Scientist: The target is the DNA base-flipping protein from Enterobacterales: MTSSEPDTQSQNEPEIAEDQTERGNSPIIDSFRQRVFQVVAAIPYGQVTTYGDIARLIGSPKAARQVGGILKRLPEGSALPWHRVINRHGEISLMGDDYLRQKKALLAEGIKIDTTGRINLQQYRWQYC

The starting design is an 81-residue minibinder: SILFLRRKVKQFKRALKEGKADEYYKDFKKEFMKLLRSLVEFIKNLGKGQSKEEIEEARQKYKIFKEMLKLQNEYGRLKRQ

Computed backbone of the complex, before any changes:
């Protein structure tokens, strides 16, 4: 029995998240979830967007909470740049180790986070229109 | 068109190597965003009877999207310096 390992990591490639198949939801592709993944994959290095921006871009403007839920459930090691997604206040909404992991990833891209934990959206927000 | 997008990829890749990417970035970004919206629209309509030709076109667009994304991220890293 060969198991497939997840892609041995060319982490720099955002991809549609193919490795969700292990939980038996592979036969049904959720259009909403796939659109979220496609938009997140497009966020440029060094820029951020909000859960609400993603919801609007995929045609479901009221669904920001659902976008957040999808991203929180990404498998560990996902190549999607979920760390580039923050709340409408310019803040990381995750807590604990997840907060620290996202903060580290943002800082590594040169995105400044002030002493109150906020990212300057006027400076870093993806201009996708 | 697929050929048009592939030309844009070659153009921007060359511009990156020559240190002229800033001059081409606005046009490159415009085409990248059009491609993204096209892929989002395709996904939105999955299961509504797409032809094999439409599916194959989307596969080729997705390959180009991945190439453009790599170049956009490379550009972003250079601008960070």
């Amino acid at each position: 029995m060969t198991s497939s390992e997840p892609d041995t990591q060319s982490q720099n490639e955002p991809e549609i998240a193919e490795d969700q198949t292990e939980r038996g939801n592979s036969p049904i592709i959720d259009s909403f979830r796939q659109r979220v993944f496609q938009v997140v994959a497009a966020i440029p290095y060094g820029q951020v967007t909000t859960y609400g921006d993603i919801a609007r871009l995929i045609g479901s403007p009221k669904a920001a909470r659902q976008v957040g839920g999808i991203l929180k459930r990404l498998p560990e090691g996902s190549a999607l740049p979920w760390h580039r997604v923050i709340n409408r206040h310019g803040e990381i909404s995750l807590m604990g180790d997840d907060y620290l992991r996202q903060k580290k990833a943002l800082l590594a891209e040169g995105i400044k986070i002030d002493t109150t934990g906020r990212i300057n959206l006027q400076q870093y927000r993806w201009q996708y229109c | 068109s697929i050929l048009f997008l592939r030309r844009k990829v070659k153009q921007f890749k060359r511009a990156l190597k020559e240190g002229k990417a800033d001059e081409y970035y606005k046009d490159f970004k415009k085409e990248f965003m059009k491609l993204l919206r096209s892929l989002v629209e395709f996904i939105k309509n999955l299961g509504k009877g797409q032809s094999k030709e439409e599916i194959e076109e989307a596969r080729q667009k997705y390959k180009i999207f991945k190439e453009m994304l790599k170049l956009q991220n490379e550009y972003g890293r250079l601008k960070r310096q």

How does it sit?

Colleague: Every structure and outcome here is computed, and no binding has been measured. The binder's second helix lays F32, L36, L39, V40, I43 and K44 along the target helix spanning S31 to A42, while binder K29, M33 and R37 meet the target's tail, W126 to Y128. On the binder's third helix, F65 and L69 cover target A42, and Q72, N73, R77 and R80 line the target loop at P44 and Y45.

Scientist: With that as the baseline, what does Q72D do?

Colleague: It comes out behind in the prediction. Glutamine rests against target P44, and with aspartate the binder has no reliable placement. A shorter, charged side chain may fit poorly beside that proline.

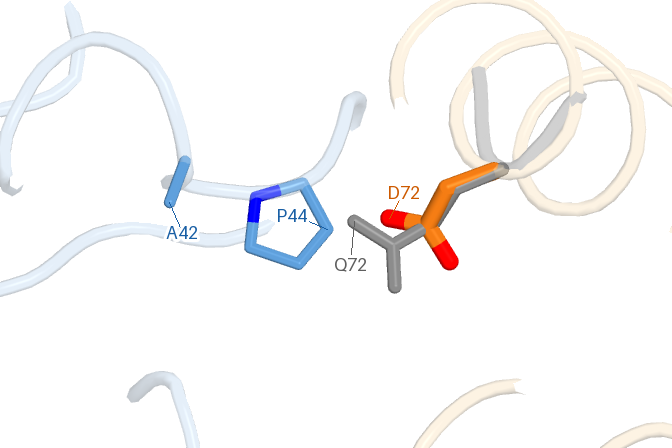
Q72D overlaid on the earlier pose, with the old side chain gray, the new one orange, and target A42 and P44 blue. Each close-up shows one of several predicted models, with close polar atoms joined by dashes; only those that persist from model to model count as bonds in the text.

Scientist: And M33Q, on the second helix?

Colleague: That mutant falls behind. Methionine lies against target W126 and Y128, whereas glutamine leaves the docking uncertain. Those aromatic rings probably prefer a flexible, nonpolar neighbor to an amide.

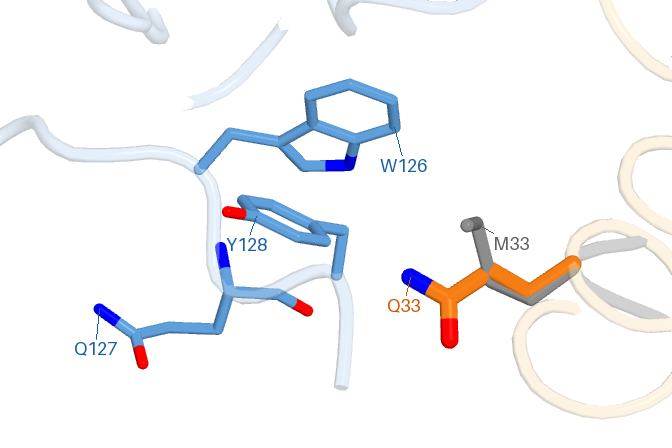
M33Q overlaid on the earlier pose, beside target W126, Q127 and Y128.

Scientist: What about R77G?

Colleague: It comes out level, so the baseline stays. Arginine leans on target Y45 and glycine hardly reaches it, suggesting that this contact contributes little.

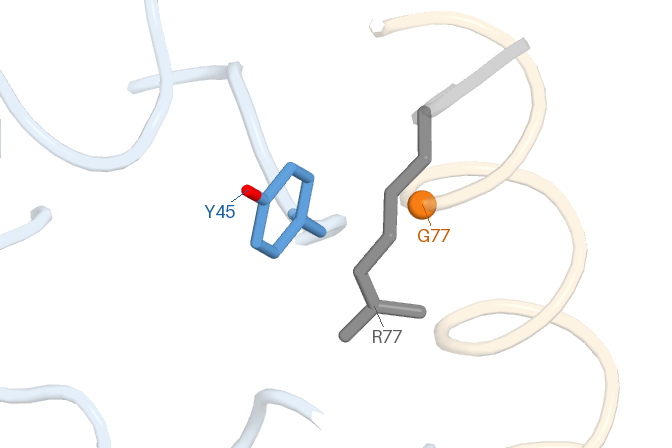
R77G beside target Y45.

Scientist: How does N73F fare?

Colleague: The prediction puts it behind. Asparagine sits against target Y45 and hydrogen-bonds to its backbone. A phenyl ring cannot supply that bond, which may be why the mutant finds no settled position.

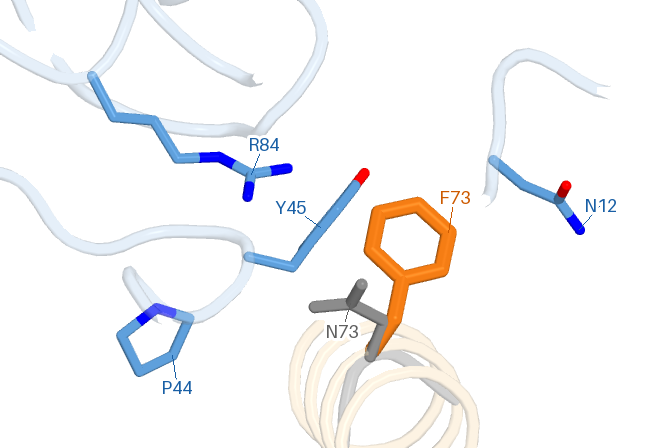
N73F overlaid on the earlier pose, near target P44, Y45 and R84.

Scientist: And K66S, on the third helix?

Colleague: It comes out behind, with no dependable pose. The lysine has no consistent contact with the target, so the contacts don't explain this.

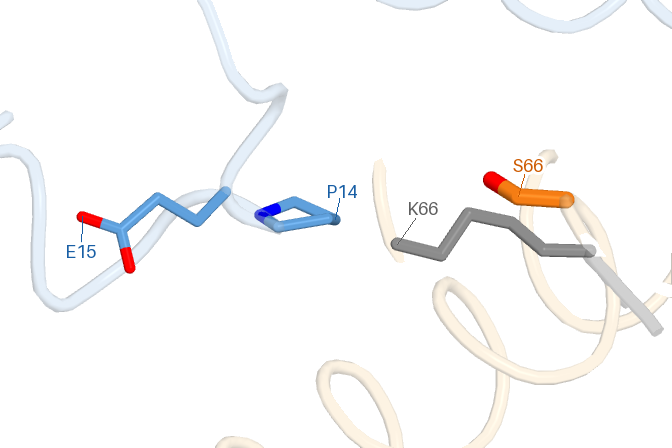
K66S near target P14 and E15.

Scientist: What if R37D, Y62H and R80N come together?

Colleague: The combination lands behind. In the baseline, R37 hydrogen-bonds to the backbone of target Y128, Y62 grazes target Q38, and R80 touches target Y45 while bonding to the backbone at A108 and E109. The mutant cannot be placed with confidence. Shorter side chains may miss those backbone partners, but no single mutation can be blamed.

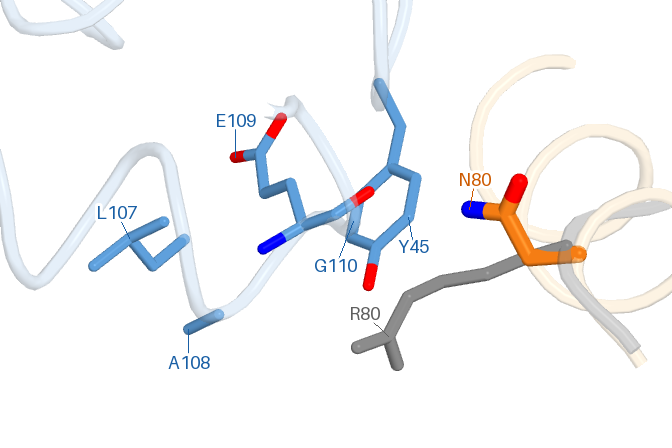
R80N overlaid on the earlier pose, near target Y45, A108 and E109.

Scientist: What happens with I43N, on the second helix?

Colleague: It comes out ahead in the prediction and becomes the baseline. Isoleucine lies against target S31, Q34, R35 and Q38. Asparagine keeps the R35 contact and the backbone hydrogen bond to S31, and trades the other packing for a hydrogen bond to Q38. Satisfying that target amide plausibly helps. Elsewhere, binder Q72 gains a bond to the backbone of target A42, while L39 leaves target Q38 and F65 leaves target A41.

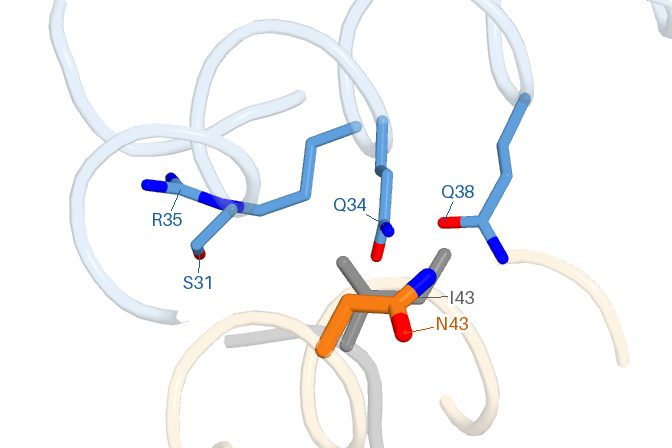
I43N among target S31, Q34, R35 and Q38.

Scientist: And N73Y on that baseline?

Colleague: It falls far behind. Asparagine's bond to the backbone of target Y45 gives way to an uncertain pose. As with phenylalanine, a bulky ring seems ill-suited to a site occupied by a small amide.

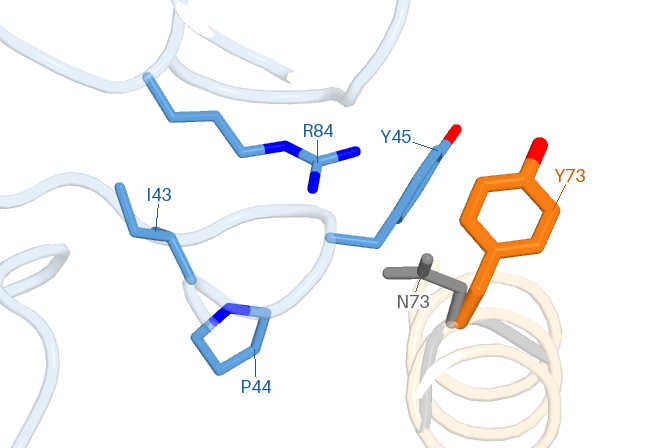
N73Y overlaid on the earlier pose, near target P44, Y45 and R84.

Scientist: What does V40L do?

Colleague: This mutant comes out far ahead and is carried forward. Valine touches target R35, while the longer leucine also reaches V39, probably filling a nonpolar patch on that helix more fully. The binder shifts too: its R59 meets target E18, and its L36 loses target A42 and W126.

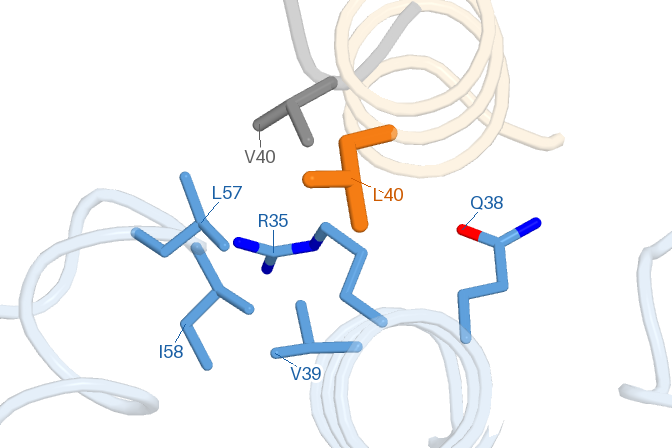
V40L near target R35, V39 and L57.

Scientist: How about Y62Q?

Colleague: The prediction has it level, so tyrosine stays. The ring rests on target P14 and I16, whereas glutamine hydrogen-bonds to target Q38. As the pose moves, binder L36 regains target A42 and W126, and L39 regains target Q38, but R59 and R80 lose their packing against target E18 and E109, respectively. These changes may cancel.

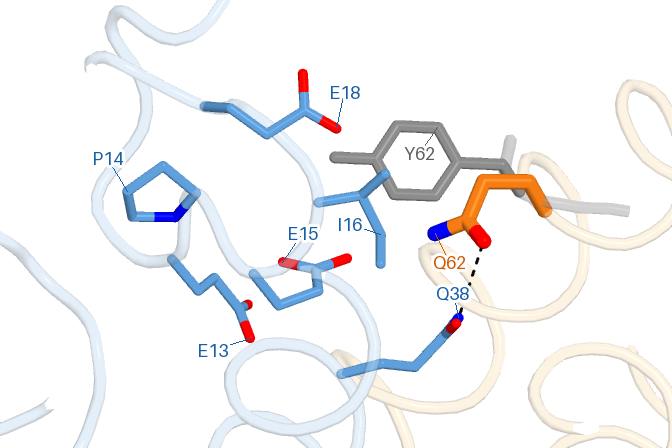
Y62Q near target P14, I16 and Q38.

Scientist: And L36T, R59S and Y62F together?

Colleague: They come out far behind. Before the mutations, L36 meets target Q38, R59 meets target E18, and Y62 meets target P14 and I16; afterward, no convincing complex forms. Threonine is smaller, more polar and less favorable to helices than leucine, which could matter, though its effect isn't isolated.

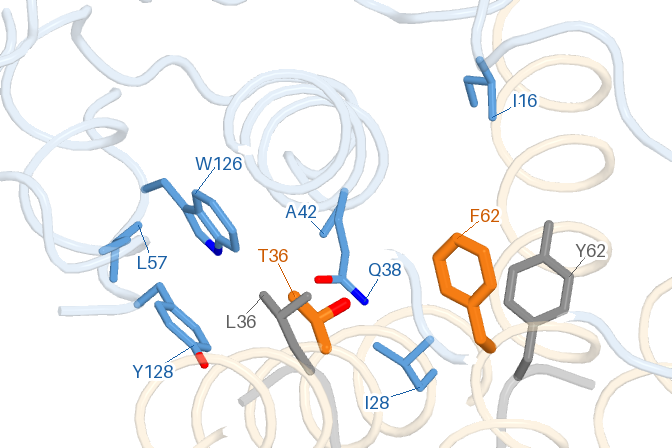
Y62F and L36T near target I16, Q38, A42 and W126.

Scientist: What about K29W, M33Y and L46F?

Colleague: That mutant also ends far behind, with its placement unresolved. In the baseline, K29 bonds to the backbone of target Q127, M33 lies against target W126 and Y128, and L46, in a binder loop, touches target I28. The new rings may crowd these sites, but their effects can't be separated.

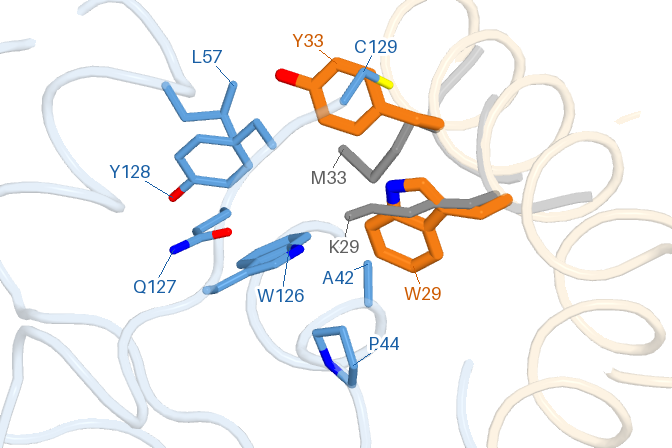
M33Y and K29W near target W126, Q127 and Y128.

Scientist: How does R77L compare?

Colleague: It comes out level and isn't kept. Leucine rests on target Y45 as arginine does, though the pose shifts, parting binder R59 from target E18 and breaking binder N73's bond to target Y45. Together with glycine, this suggests a tolerant position.

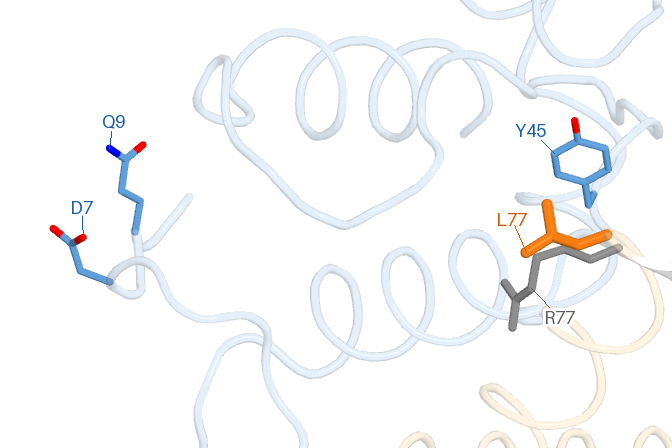
R77L near target D7, Q9 and Y45.

Scientist: And L69V, on the third helix?

Colleague: It moves ahead in the prediction and becomes the baseline. Leucine presses against target A41 and A42, which valine only brushes. The binder resettles, bringing L40 to target L57 and F65 to target A41, while R59 and R80 lose their packing against target E18 and E109. Less bulk here may let neighboring side chains seat better.

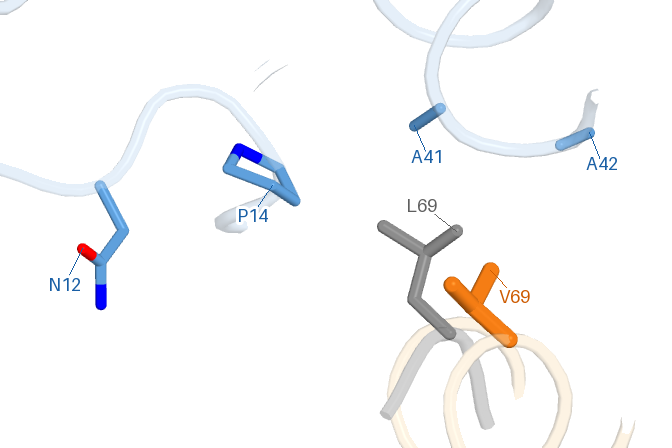
L69V beside target A41 and A42.

Scientist: What does K48V do in the binder's loop?

Colleague: It finishes level, and lysine stays. Neither side chain makes lasting contact with the target.

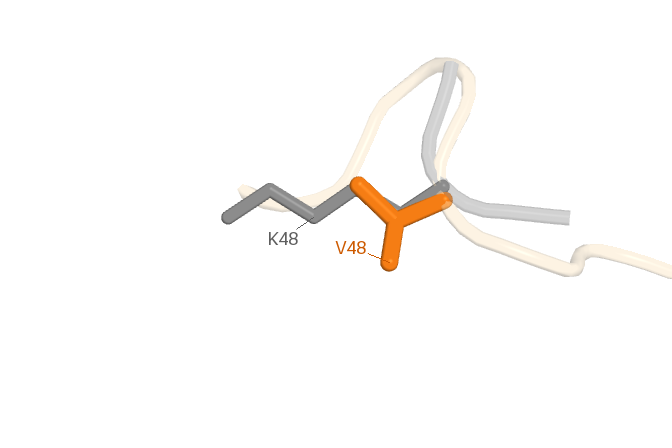
K48V, with no target residue close enough to draw.

Scientist: And Q72R?

Colleague: Arginine comes out behind. Like glutamine, it bonds to the backbone of target A42 and touches P44, but the binder moves and its L40 loses target L57. Accommodating the longer, charged side chain may cost packing elsewhere.

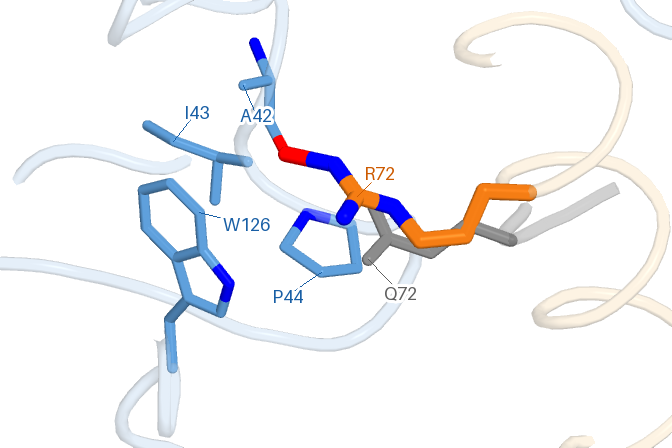
Q72R near target A42, P44 and W126.

Scientist: What about L40K?

Colleague: The prediction puts it far behind. Leucine nestles against target R35, V39 and L57, while lysine yields no trustworthy pose. Burying a positive charge in that patch, next to an arginine, is probably costly.

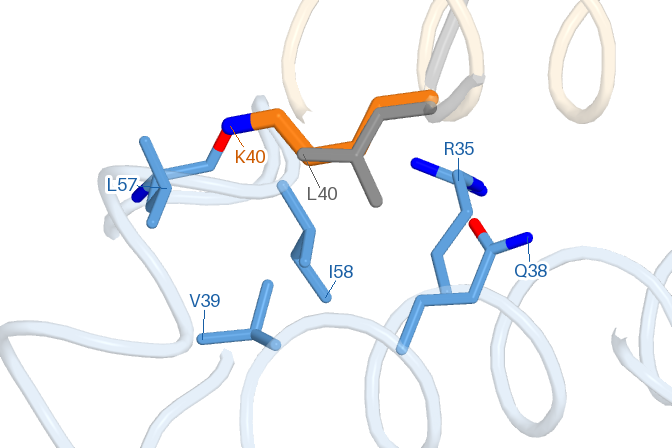
L40K overlaid on the earlier pose, near target R35, V39 and L57.

Scientist: How does R80F fare?

Colleague: It comes out level, so arginine remains. Both touch target Y45. Phenylalanine gives up the bond to the backbone of target A108 and lies against E109 and G110 instead, apparently an even exchange.

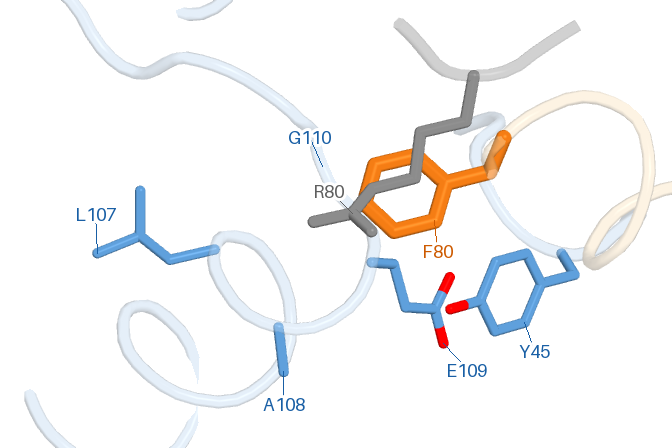
R80F near target Y45, A108, E109 and G110.

Scientist: And L40I, N43I and Y62Q together?

Colleague: They come out ahead in the prediction and are kept. Binder I40 retains target R35 and V39 but loses L57. Binder I43 keeps the backbone bond to target S31 and again spreads over S31, Q34, R35 and Q38. Binder Q62 leaves tyrosine's partners, target I16 and A17, and takes over asparagine's job of hydrogen-bonding to target Q38, which binder L39 and F65 now also touch. Since Y62Q was level while N43 was present, its value may lie in freeing position 43 for packing, but no mutant isolates that.

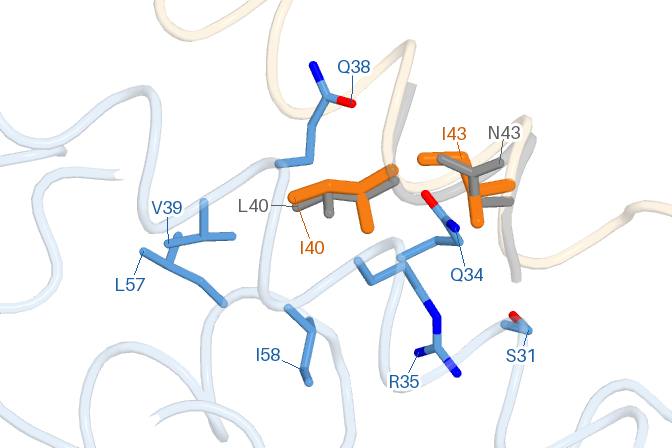
N43I and L40I near target S31, Q34, R35, Q38 and V39.

Scientist: Which design is best overall?

Colleague: That last mutant, which carries V40I, Y62Q and L69V relative to the start and comes out far ahead of it, with a confidently predicted interface: SILFLRRKVKQFKRALKEGKADEYYKDFKKEFMKLLRSLIEFIKNLGKGQSKEEIEEARQKQKIFKEMVKLQNEYGRLKRQ

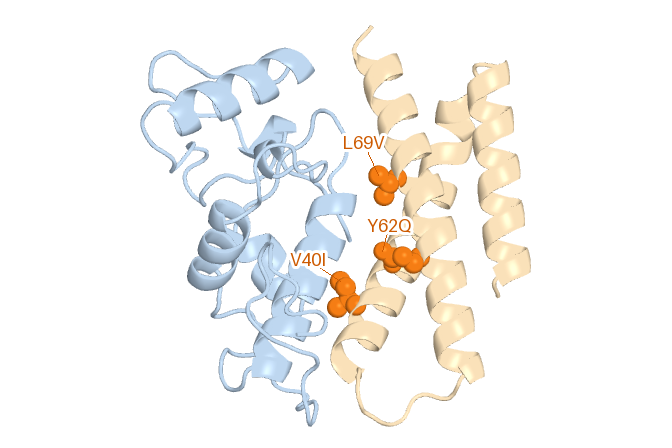
The whole final complex, with the target pale blue, the binder pale orange, and side chains that differ from the start as orange spheres.

Scientist: So what does this target want from a binder?

Colleague: The predictions favor a nonpolar face on the binder's second helix: M33 against target W126 and Y128, F32 and L36 over target A42, and leucine or isoleucine at 40 against target R35 and V39. They also favor a hydrogen-bonding amide for target Q38, from either binder N43 or, in the best design, Q62 with isoleucine at 43.

On the third helix, they favor a compact valine at 69 and the neutral amides Q72 and N73, which bond to the target's backbone at A42 and Y45. Binder positions 48, 77 and 80 tolerate the replacements tried, while K66 is better kept, for reasons unclear. They disfavor lysine at 40, glutamine at 33, either charge at 72 and aromatic rings at 73.